# Substitutions in a helical minibinder against MGME1

The target was human mitochondrial genome maintenance exonuclease 1 (MGME1, UniProt Q9BQP7): VPQNWFPIFNPERSDKPNASDPSVPLKIPLQRNVIPSVTRVLQQTMTKQQVFLLERWKQRMILELGEDGFKEYTSNVFLQGKRFHEALESILSPQETLKERDENLLKSGYIESVQHILKDVSGVRALESAVQHETLNYIGLLDCVAEYQGKLCVIDWKTSEKPKPFIQSTFDNPLQVVAYMGAMNHDTNYSFQVQCGLIVVAYKDGSPAHPHFMDAELCSQYWTKWLLRLEEYTEKKKNQ

The starting binder had 86 residues: SPLEELLKEIEYLLKAVEWLLKEAEELYKKGDPELALYLARMALDFAEEAARLAEETGNPELIRRAKELIERAKELIEEIERALKK

A model of the two together, with the target as the first chain:
């Protein structure tokens, strides 16, 4: 139980997807600052078991691919993820030149993988947009805020080279989403709030993407875990 | 001794798998069967690695423990998969 509990939702904000529909999604720029990012907090508060298992996976990959092969593999995964996010931002932005700009980006298996999800996505409110929690002092860069099947969600896009992701999924993906959600709900750059989350895993071979929907109750449960991780991070930094 | 260090490494791996299964079971109870399934599948993969390493040592207690974790992981995976199809 965290000692300094803070609500994930803001009672002063409307939770309705409503009348202030901007024609262009928000894209708040990420600014340099000294407060920690969500991903840094999560990386530095992994348990010893979590670290051990991730290092074990790395050892297996290095054994199979060699050190140079593993380095190339991780670089390609990073590049493919970056290109996937760029393609999604382009697809979800209102642009007249989409087809010219994105021809190579649109021909990826990852984009094929998410087509059935994109049919259910509408009302895009934010893309690749910075969030900051001014009270809890953390920052993040969320992928997307949009309606999914009629519910406004913070949406996080993940890539996997396998149809059922294994080691490339982090244990903490839901914590990342709710941390962004809680920050956005209390960030003065935003005038609305979001109560649901969606994690979408896209596959390199084009297999149908796997959606992981989190309703408000599940998000609240993960919010409590996020607050504990943030508290742990803060305590570690005090002792440094 | 090198054998003693390998046995300790296998012991740590088995404890990490047990931790992962406990996390998966908790998530399943708390209503996140999809993340629970991912963790259970990861636990199975590492338990199978632990079994292969334990077989190389010939240590019957480590082998038995690894096999028990494999079965526990398989049972959890099957239960979660049934729940997700409903």
């Amino acid at each position: 139980v965290p000692q300094n509990w803070f609500p994930i939702f803001n009672p002063e904000r409307s939770d309705k997807p409503n009348a202030s529909d901007p024609s262009v999604p928000l894209k708040i720029p990420l600014q340099r600052n000294v407060i920690p990012s969500v991903t840094r907090v999560l990386q530095q508060t992994m348990t010893k078991q979590q670290v051990f298992l991730l290092e074990r996976w790395k050892q297996r990959m290095i054994l199979e691919l060699g050190e140079d092969g593993f380095k190339e593999y991780t670089s390609n995964v990073f590049l493919q993820g970056k290109r996937f996010h760029e393609a999604l931002e382009s697809i979800l932005s209102p642009q007249e030149t989409l087809k010219e700009r994105d021809e190579n980006l649109l021909k990826s298996g990852y984009i094929e993988s998410v087509q059935h999800i994109l049919k259910d996505v509408s009302g895009v409110r934010a893309l690749e947009s910075a969030v900051q929690h001014e009270t809890l002092n953390y920052i993040g860069l969320l992928d997307c805020v949009a309606e999914y099947q009629g519910k406004l969600c913070v949406i996080d896009w993940k890539t996997s080279e396998k149809p059922k992701p294994f080691i490339q999924s982090t244990f903490d993906n839901p914590l990342q989403v709710v941390a962004y959600m809680g920050a956005m709900n209390h960030d003065t750059n935003y005038s609305f709030q979001v109560q649901c989350g969606l994690i979408v895993v896209a596959y390199k071979d084009g297999s149908p993407a796997h959606p992981h929907f989190m309703d408000a109750e599940l998000c609240s449960q993960y919010w409590t875990k996020w607050l504990l991780r943030l508290e742990e991070y803060t305590e570690k930094k005090k002792n440094q | 001794s090198p054998l003693e260090e390998l046995l300790k490494e296998i012991e740590y791996l088995l404890k990490a798998v047990e931790w992962l299964l406990k996390e998966a079971e908790e998530l399943y109870k708390k209503g996140d069967p999809e993340l629970a399934l991912y963790l259970a599948r990861m636990a199975l993969d590492f338990a199978e690695e632990a079994a292969r390493l334990a077989e190389e040592t010939g240590n019957p207690e480590l082998i038995r423990r690894a096999k028990e974790l494999i079965e526990r992981a398989k049972e959890l995976i099957e239960e979660i998969e049934r729940a997700l199809k409903k």

All structures here were computed models, and the binding outcomes were predictions drawn from them rather than measurements.

At one end of the site, binder helices 1 and 2 met a target helix bearing hydrophobic Phe52 and Leu53 and basic Arg56 and Arg60. In the middle, binder helix 2 crossed target Pro165, Ile167, Phe171 and Pro174. At the other end, binder Asp32, in the connecting loop, hydrogen-bonded to target His212 and Tyr222.

## Leu13→Phe/Trp19→Ser/Glu49→Gln/Leu53→Tyr

This combination was predicted to be highly unfavorable for binding. The mutant could not be placed reliably, leaving only the old contacts to interpret. Binder Trp19 had covered target Gln49, Gln50, Leu53 and Phe171, and binder Glu49 had paired with both arginines. Losing that ring and that charge could have been costly, though neither was tested alone.

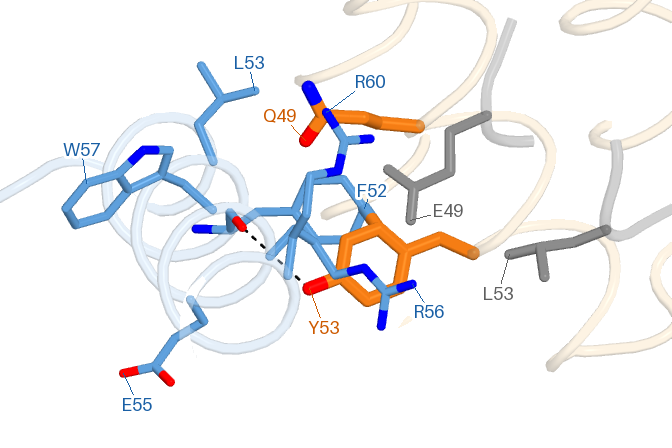
Binder Glu49→Gln/Leu53→Tyr near target Phe52, Arg56 and Arg60, with old side chains gray, new ones orange and target residues blue. In every panel, a dashed line is a polar contact in that particular model; the text goes by what most predictions agree on, which may be fewer bonds.

## Leu13→Trp/Leu35→Met/Leu53→Glu

The modeled interface after these substitutions was far less stable than the starting one, again without a dependable binding geometry. Binder Leu13 had rested on target Phe52, and binder Leu35 on target Pro174. Reshaping those hydrophobic contacts may have outweighed any benefit from an acid near target Arg56.

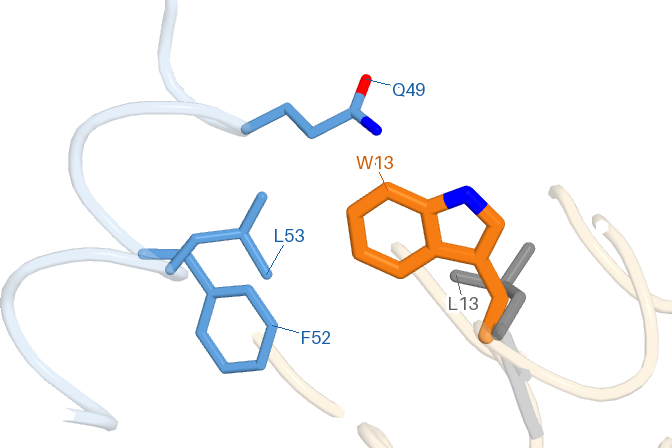
Leu13→Trp beside target Gln49, Phe52 and Leu53, with the old binder superimposed on the new pose.

## Ala16→Ile/Met42→Leu/Phe46→Leu

On this prediction, the three substitutions would make binding much weaker. Binder Ala16 had faced target Phe52 and Leu53, binder Met42 had touched target Ile167, and binder Phe46 had spanned target Leu53, Arg56 and Arg60. All three positions stayed hydrophobic, suggesting a problem of shape, but the mutant's placement was too uncertain to locate it.

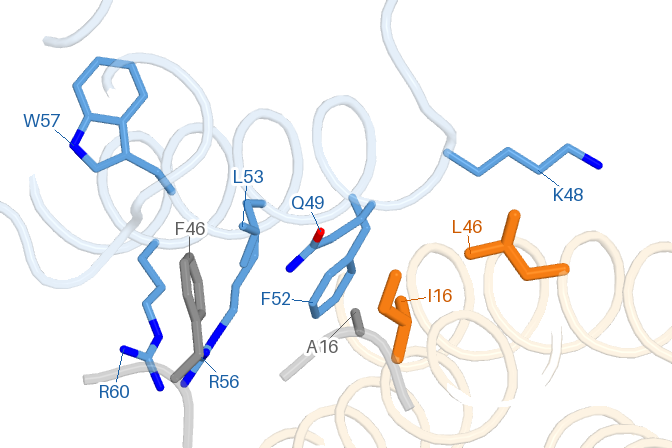
Ala16→Ile and Phe46→Leu with target Phe52, Leu53, Arg56 and Arg60.

## Glu23→Leu

The Glu23→Leu mutant was predicted to bind far less tightly than the starting design, which remained the best so far. The glutamate, on binder helix 1, had made no persistent contact with the target, and the mutant had no trustworthy orientation. The contacts did not explain this loss.

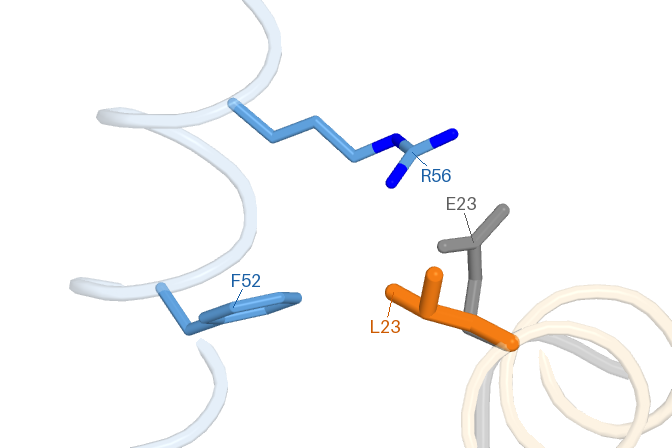
Glu23→Leu with target Phe52 and Arg56, the old binder overlaid on the new pose.

## Ala16→Ile/Glu34→Asp/Leu35→Phe/Phe46→Leu

In this mutant, predicted binding was enhanced, and all four substitutions were carried forward. Binder Ile16 added target Gln49 to the alanine's contacts, while binder Phe35 extended beyond target Pro174 to Phe171 and His212. Binder Asp34 stayed against that histidine, and binder Leu46 retained only target Leu53.

Fuller packing at 16 and 35 plausibly outweighed the losses, which included the salt bridge from binder Asp45 to target Arg60. Ala16→Ile and Phe46→Leu had fared badly alongside Met42→Leu, so their company evidently mattered.

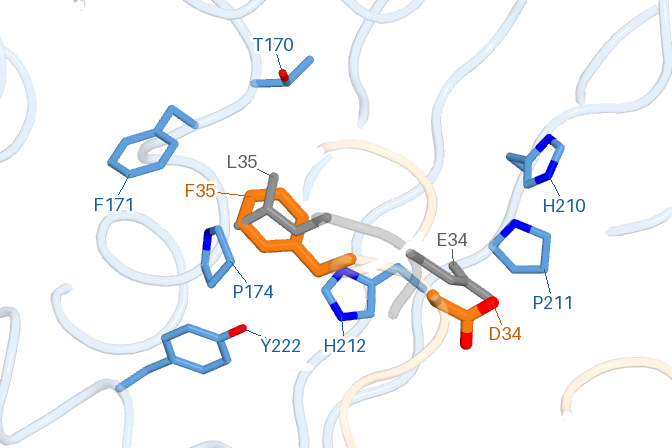
Leu35→Phe and Glu34→Asp among target Phe171, Pro174 and His212.

## Lys30→Met/Asp34→Trp/Glu49→Asp

In computed binding, these substitutions made the binder superior to the best design so far, and they were kept. Binder Lys30 had only grazed the target, whereas methionine lay against target Gln221, Tyr222 and Lys225, its backbone hydrogen-bonded to the glutamine. Removing a positive charge beside that target lysine may also have helped.

Binder Trp34 packed against target His210 and His212, with a hydrogen bond to the former, and binder Asp49 preserved the arginine salt bridges. The gain could not be assigned to any one change.

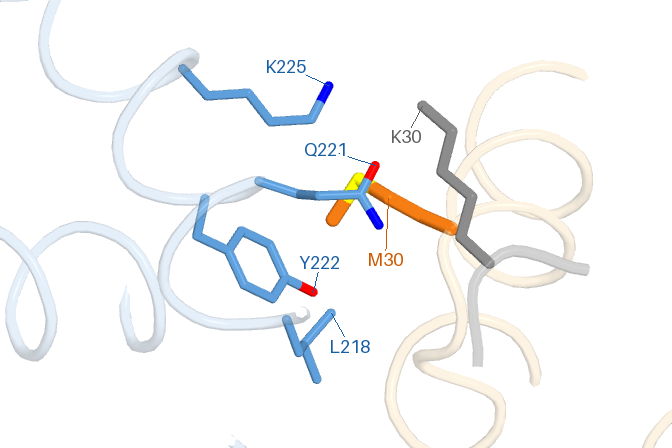
Lys30→Met beside target Leu218, Gln221, Tyr222 and Lys225.

## Tyr12→Glu/Tyr38→Trp/Leu46→Phe

This set was predicted to be roughly neutral for binding and was not adopted. Binder Tyr38 had hydrogen-bonded to target Thr170 and the Ile167 backbone; tryptophan instead spread over target Pro163, Lys164, Pro165 and Thr170. Binder Glu12 still touched target Phe52, and position 46 shifted from target Arg56 to Leu53. Binder Leu13 and Leu20 lost contacts, perhaps cancelling the gains.

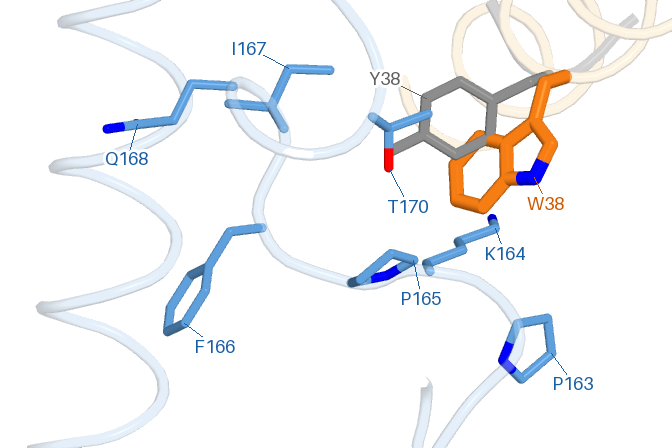
Tyr38→Trp with target Pro163, Lys164, Pro165, Ile167 and Thr170.

## Phe35→Tyr/Leu46→Phe

The modeled interface after this pair was about as stable as before, so neither change was retained. Binder Tyr35 hydrogen-bonded to the backbone of target Thr170 and Phe171 but left Ile199 and His212. Binder Phe46 reached beyond target Arg56 to Leu53, Arg60 and Ile167. The added contacts brought no clear advantage.

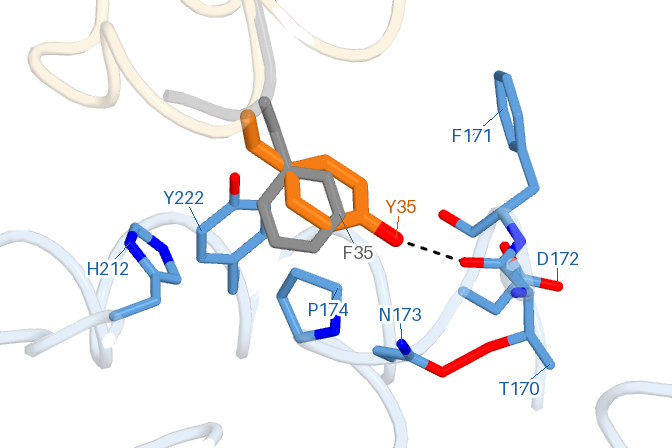
Phe35→Tyr among target Thr170, Phe171, Pro174 and His212.

## Tyr12→Glu

On this prediction, Tyr12→Glu alone would leave binding little different, and the tyrosine stayed. Glutamate still leaned on target Phe52, presumably through its methylene groups, suggesting that this contact did not require an aromatic ring.

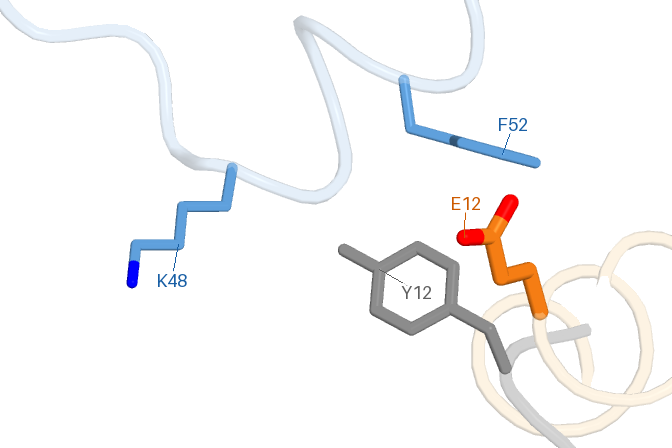
Tyr12→Glu beside target Lys48 and Phe52.

## Phe35→Tyr/Tyr38→Trp

This double mutant was expected to bind more tightly than the best design so far, and replaced it. Binder Tyr35 kept target Pro174 and His212 while exchanging Ile199 for Thr170. Binder Trp38 traded the old tyrosine's hydrogen bonds for packing along target Pro163, Lys164 and Pro165; proline rings generally suit a broad indole face. Binder Leu39 and Met42 also gained target Thr170 and Ile167, respectively.

Each substitution had appeared in a neutral mutant containing Leu46→Phe. They may have needed each other, or that phenylalanine may have masked a benefit.

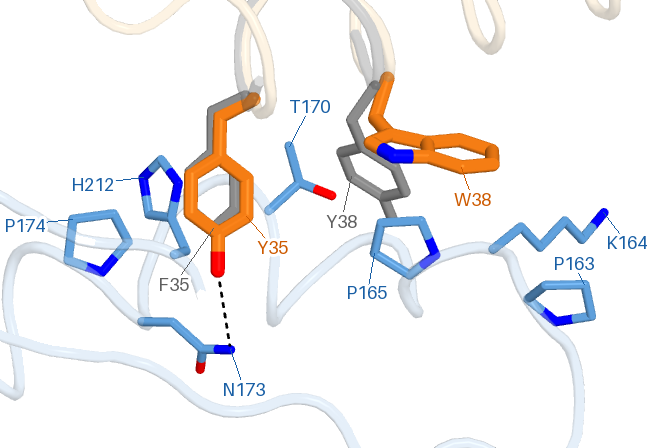
Phe35→Tyr/Tyr38→Trp with target Pro163, Pro165, Thr170, Pro174 and His212.

## Tyr12→Glu/Trp34→Tyr

Here predicted binding was probably diminished, and the mutant was set aside. Binder Tyr34 still lay against target His210 and His212 but lacked the tryptophan's hydrogen bond, while binder Glu12 scarcely reached target Phe52. Since Tyr12→Glu had been neutral earlier, position 34 was the likelier cause, although the background had changed.

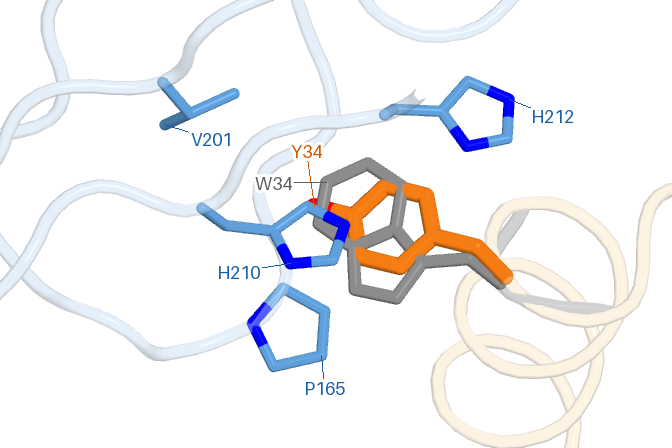
Trp34→Tyr near target Pro165, His210 and His212.

## Leu39→Phe

For modeled binding, Leu39→Phe left the binder about on par with the best design so far, and leucine was retained. The ring kept target Phe171 but lost Thr170. Nearby, binder Trp38 picked up target Thr170 and Ile167 as binder Met42 released the latter, so the extra bulk seemed mainly to redistribute contacts.

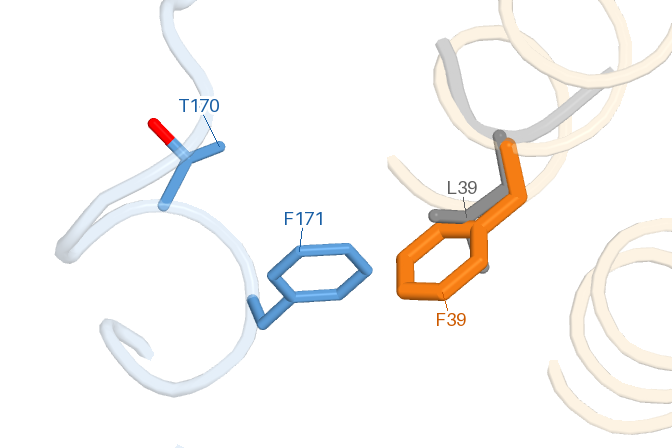
Leu39→Phe beside target Thr170 and Phe171.

## Ile16→Ser/Trp34→Tyr

This pair was computed to be unfavorable for binding and was dropped. Binder Ser16 kept target Gln49 and Leu53 but lost Phe52, as might be expected of a small polar residue on a hydrophobic patch. Binder Tyr34 again lacked the hydrogen bond to target His210. Either loss could have contributed.

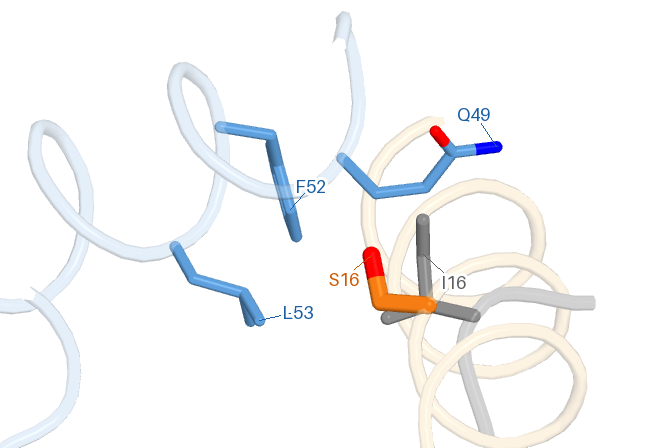
Ile16→Ser facing target Gln49, Phe52 and Leu53.

## Glu9→Leu/Leu39→Met

The predicted interface after these substitutions was less stable, and neither was kept. Binder position 9 had no lasting target contact before or after. Binder Met39 held target Phe171 but lost Thr170, as the neutral phenylalanine had, so that loss alone was a poor explanation. The disappearance of the hydrogen bond from binder Trp34 to target His210 may have mattered more.

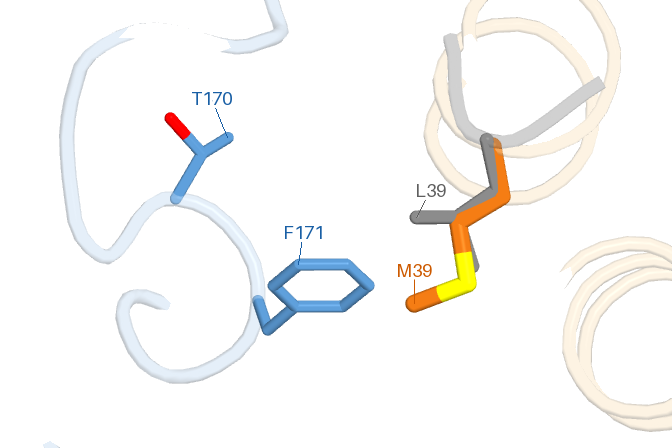
Leu39→Met beside target Thr170 and Phe171.

## Leu46→Phe

On this prediction, restoring phenylalanine would make binding weaker, so leucine stayed. The ring added target Leu53 to the existing Arg56 contact, and binder Glu9 paired with that arginine, but binder Asp49 lost its salt bridge to target Arg60. The bulkier residue may have disturbed this charged cluster. Such a cost would fit the earlier neutral mutants containing it, if their other substitutions had compensated.

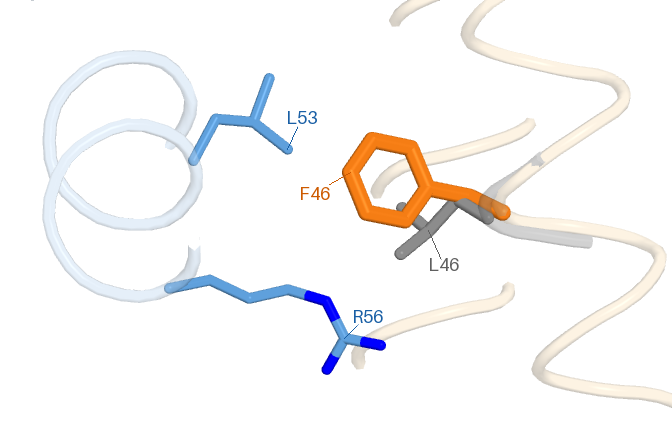
Leu46→Phe beside target Leu53 and Arg56.

## The final design and what the target favored

The best design overall emerged from the Phe35→Tyr/Tyr38→Trp step: SPLEELLKEIEYLLKIVEWLLKEAEELYKMGDPWYALWLARMALDLAEDAARLAEETGNPELIRRAKELIERAKELIEEIERALKK

Relative to the start, it carried Ala16→Ile/Lys30→Met/Glu34→Trp/Leu35→Tyr/Tyr38→Trp/Phe46→Leu/Glu49→Asp. Its predicted binding was far better, with a confidently modeled interface.

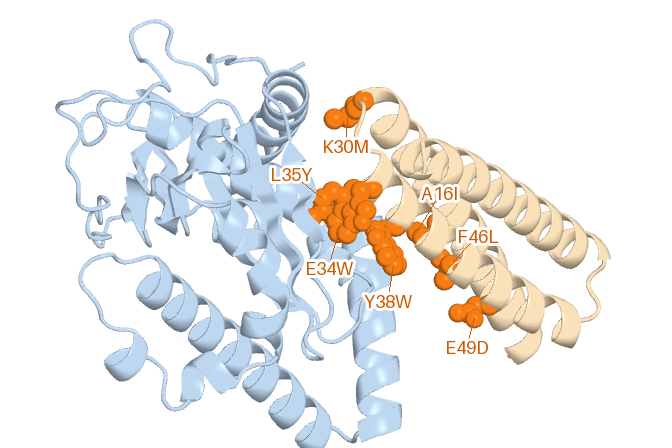
The final complex, with the target pale blue, the binder pale orange and side chains differing from the start as orange spheres.

The predictions favored hydrophobic cover for target Phe52, Leu53 and Phe171, supplied by binder Leu13, Ile16, Trp19, Leu20 and Leu39. Opposite target Arg56 and Arg60, they favored an acid at binder position 49, with leucine at 46. Around the binder's loop, Met30 and Asp32 engaged the target's Tyr222 region. Helix 2 did best with aromatics: binder Trp34 against target His210 and His212, binder Tyr35 against target Pro174, and binder Trp38 along target Pro163 to Pro165. These gains came in combinations, so individual shares remained uncertain.

Binder positions 12 and 39 tolerated glutamate and phenylalanine, respectively. The predictions argued directly against Glu23→Leu and Leu46→Phe. More tentatively, from combined substitutions, they disfavored serine at binder positions 16 or 19, large aromatics at 13, leucine at 42, and tyrosine in place of binder Trp34.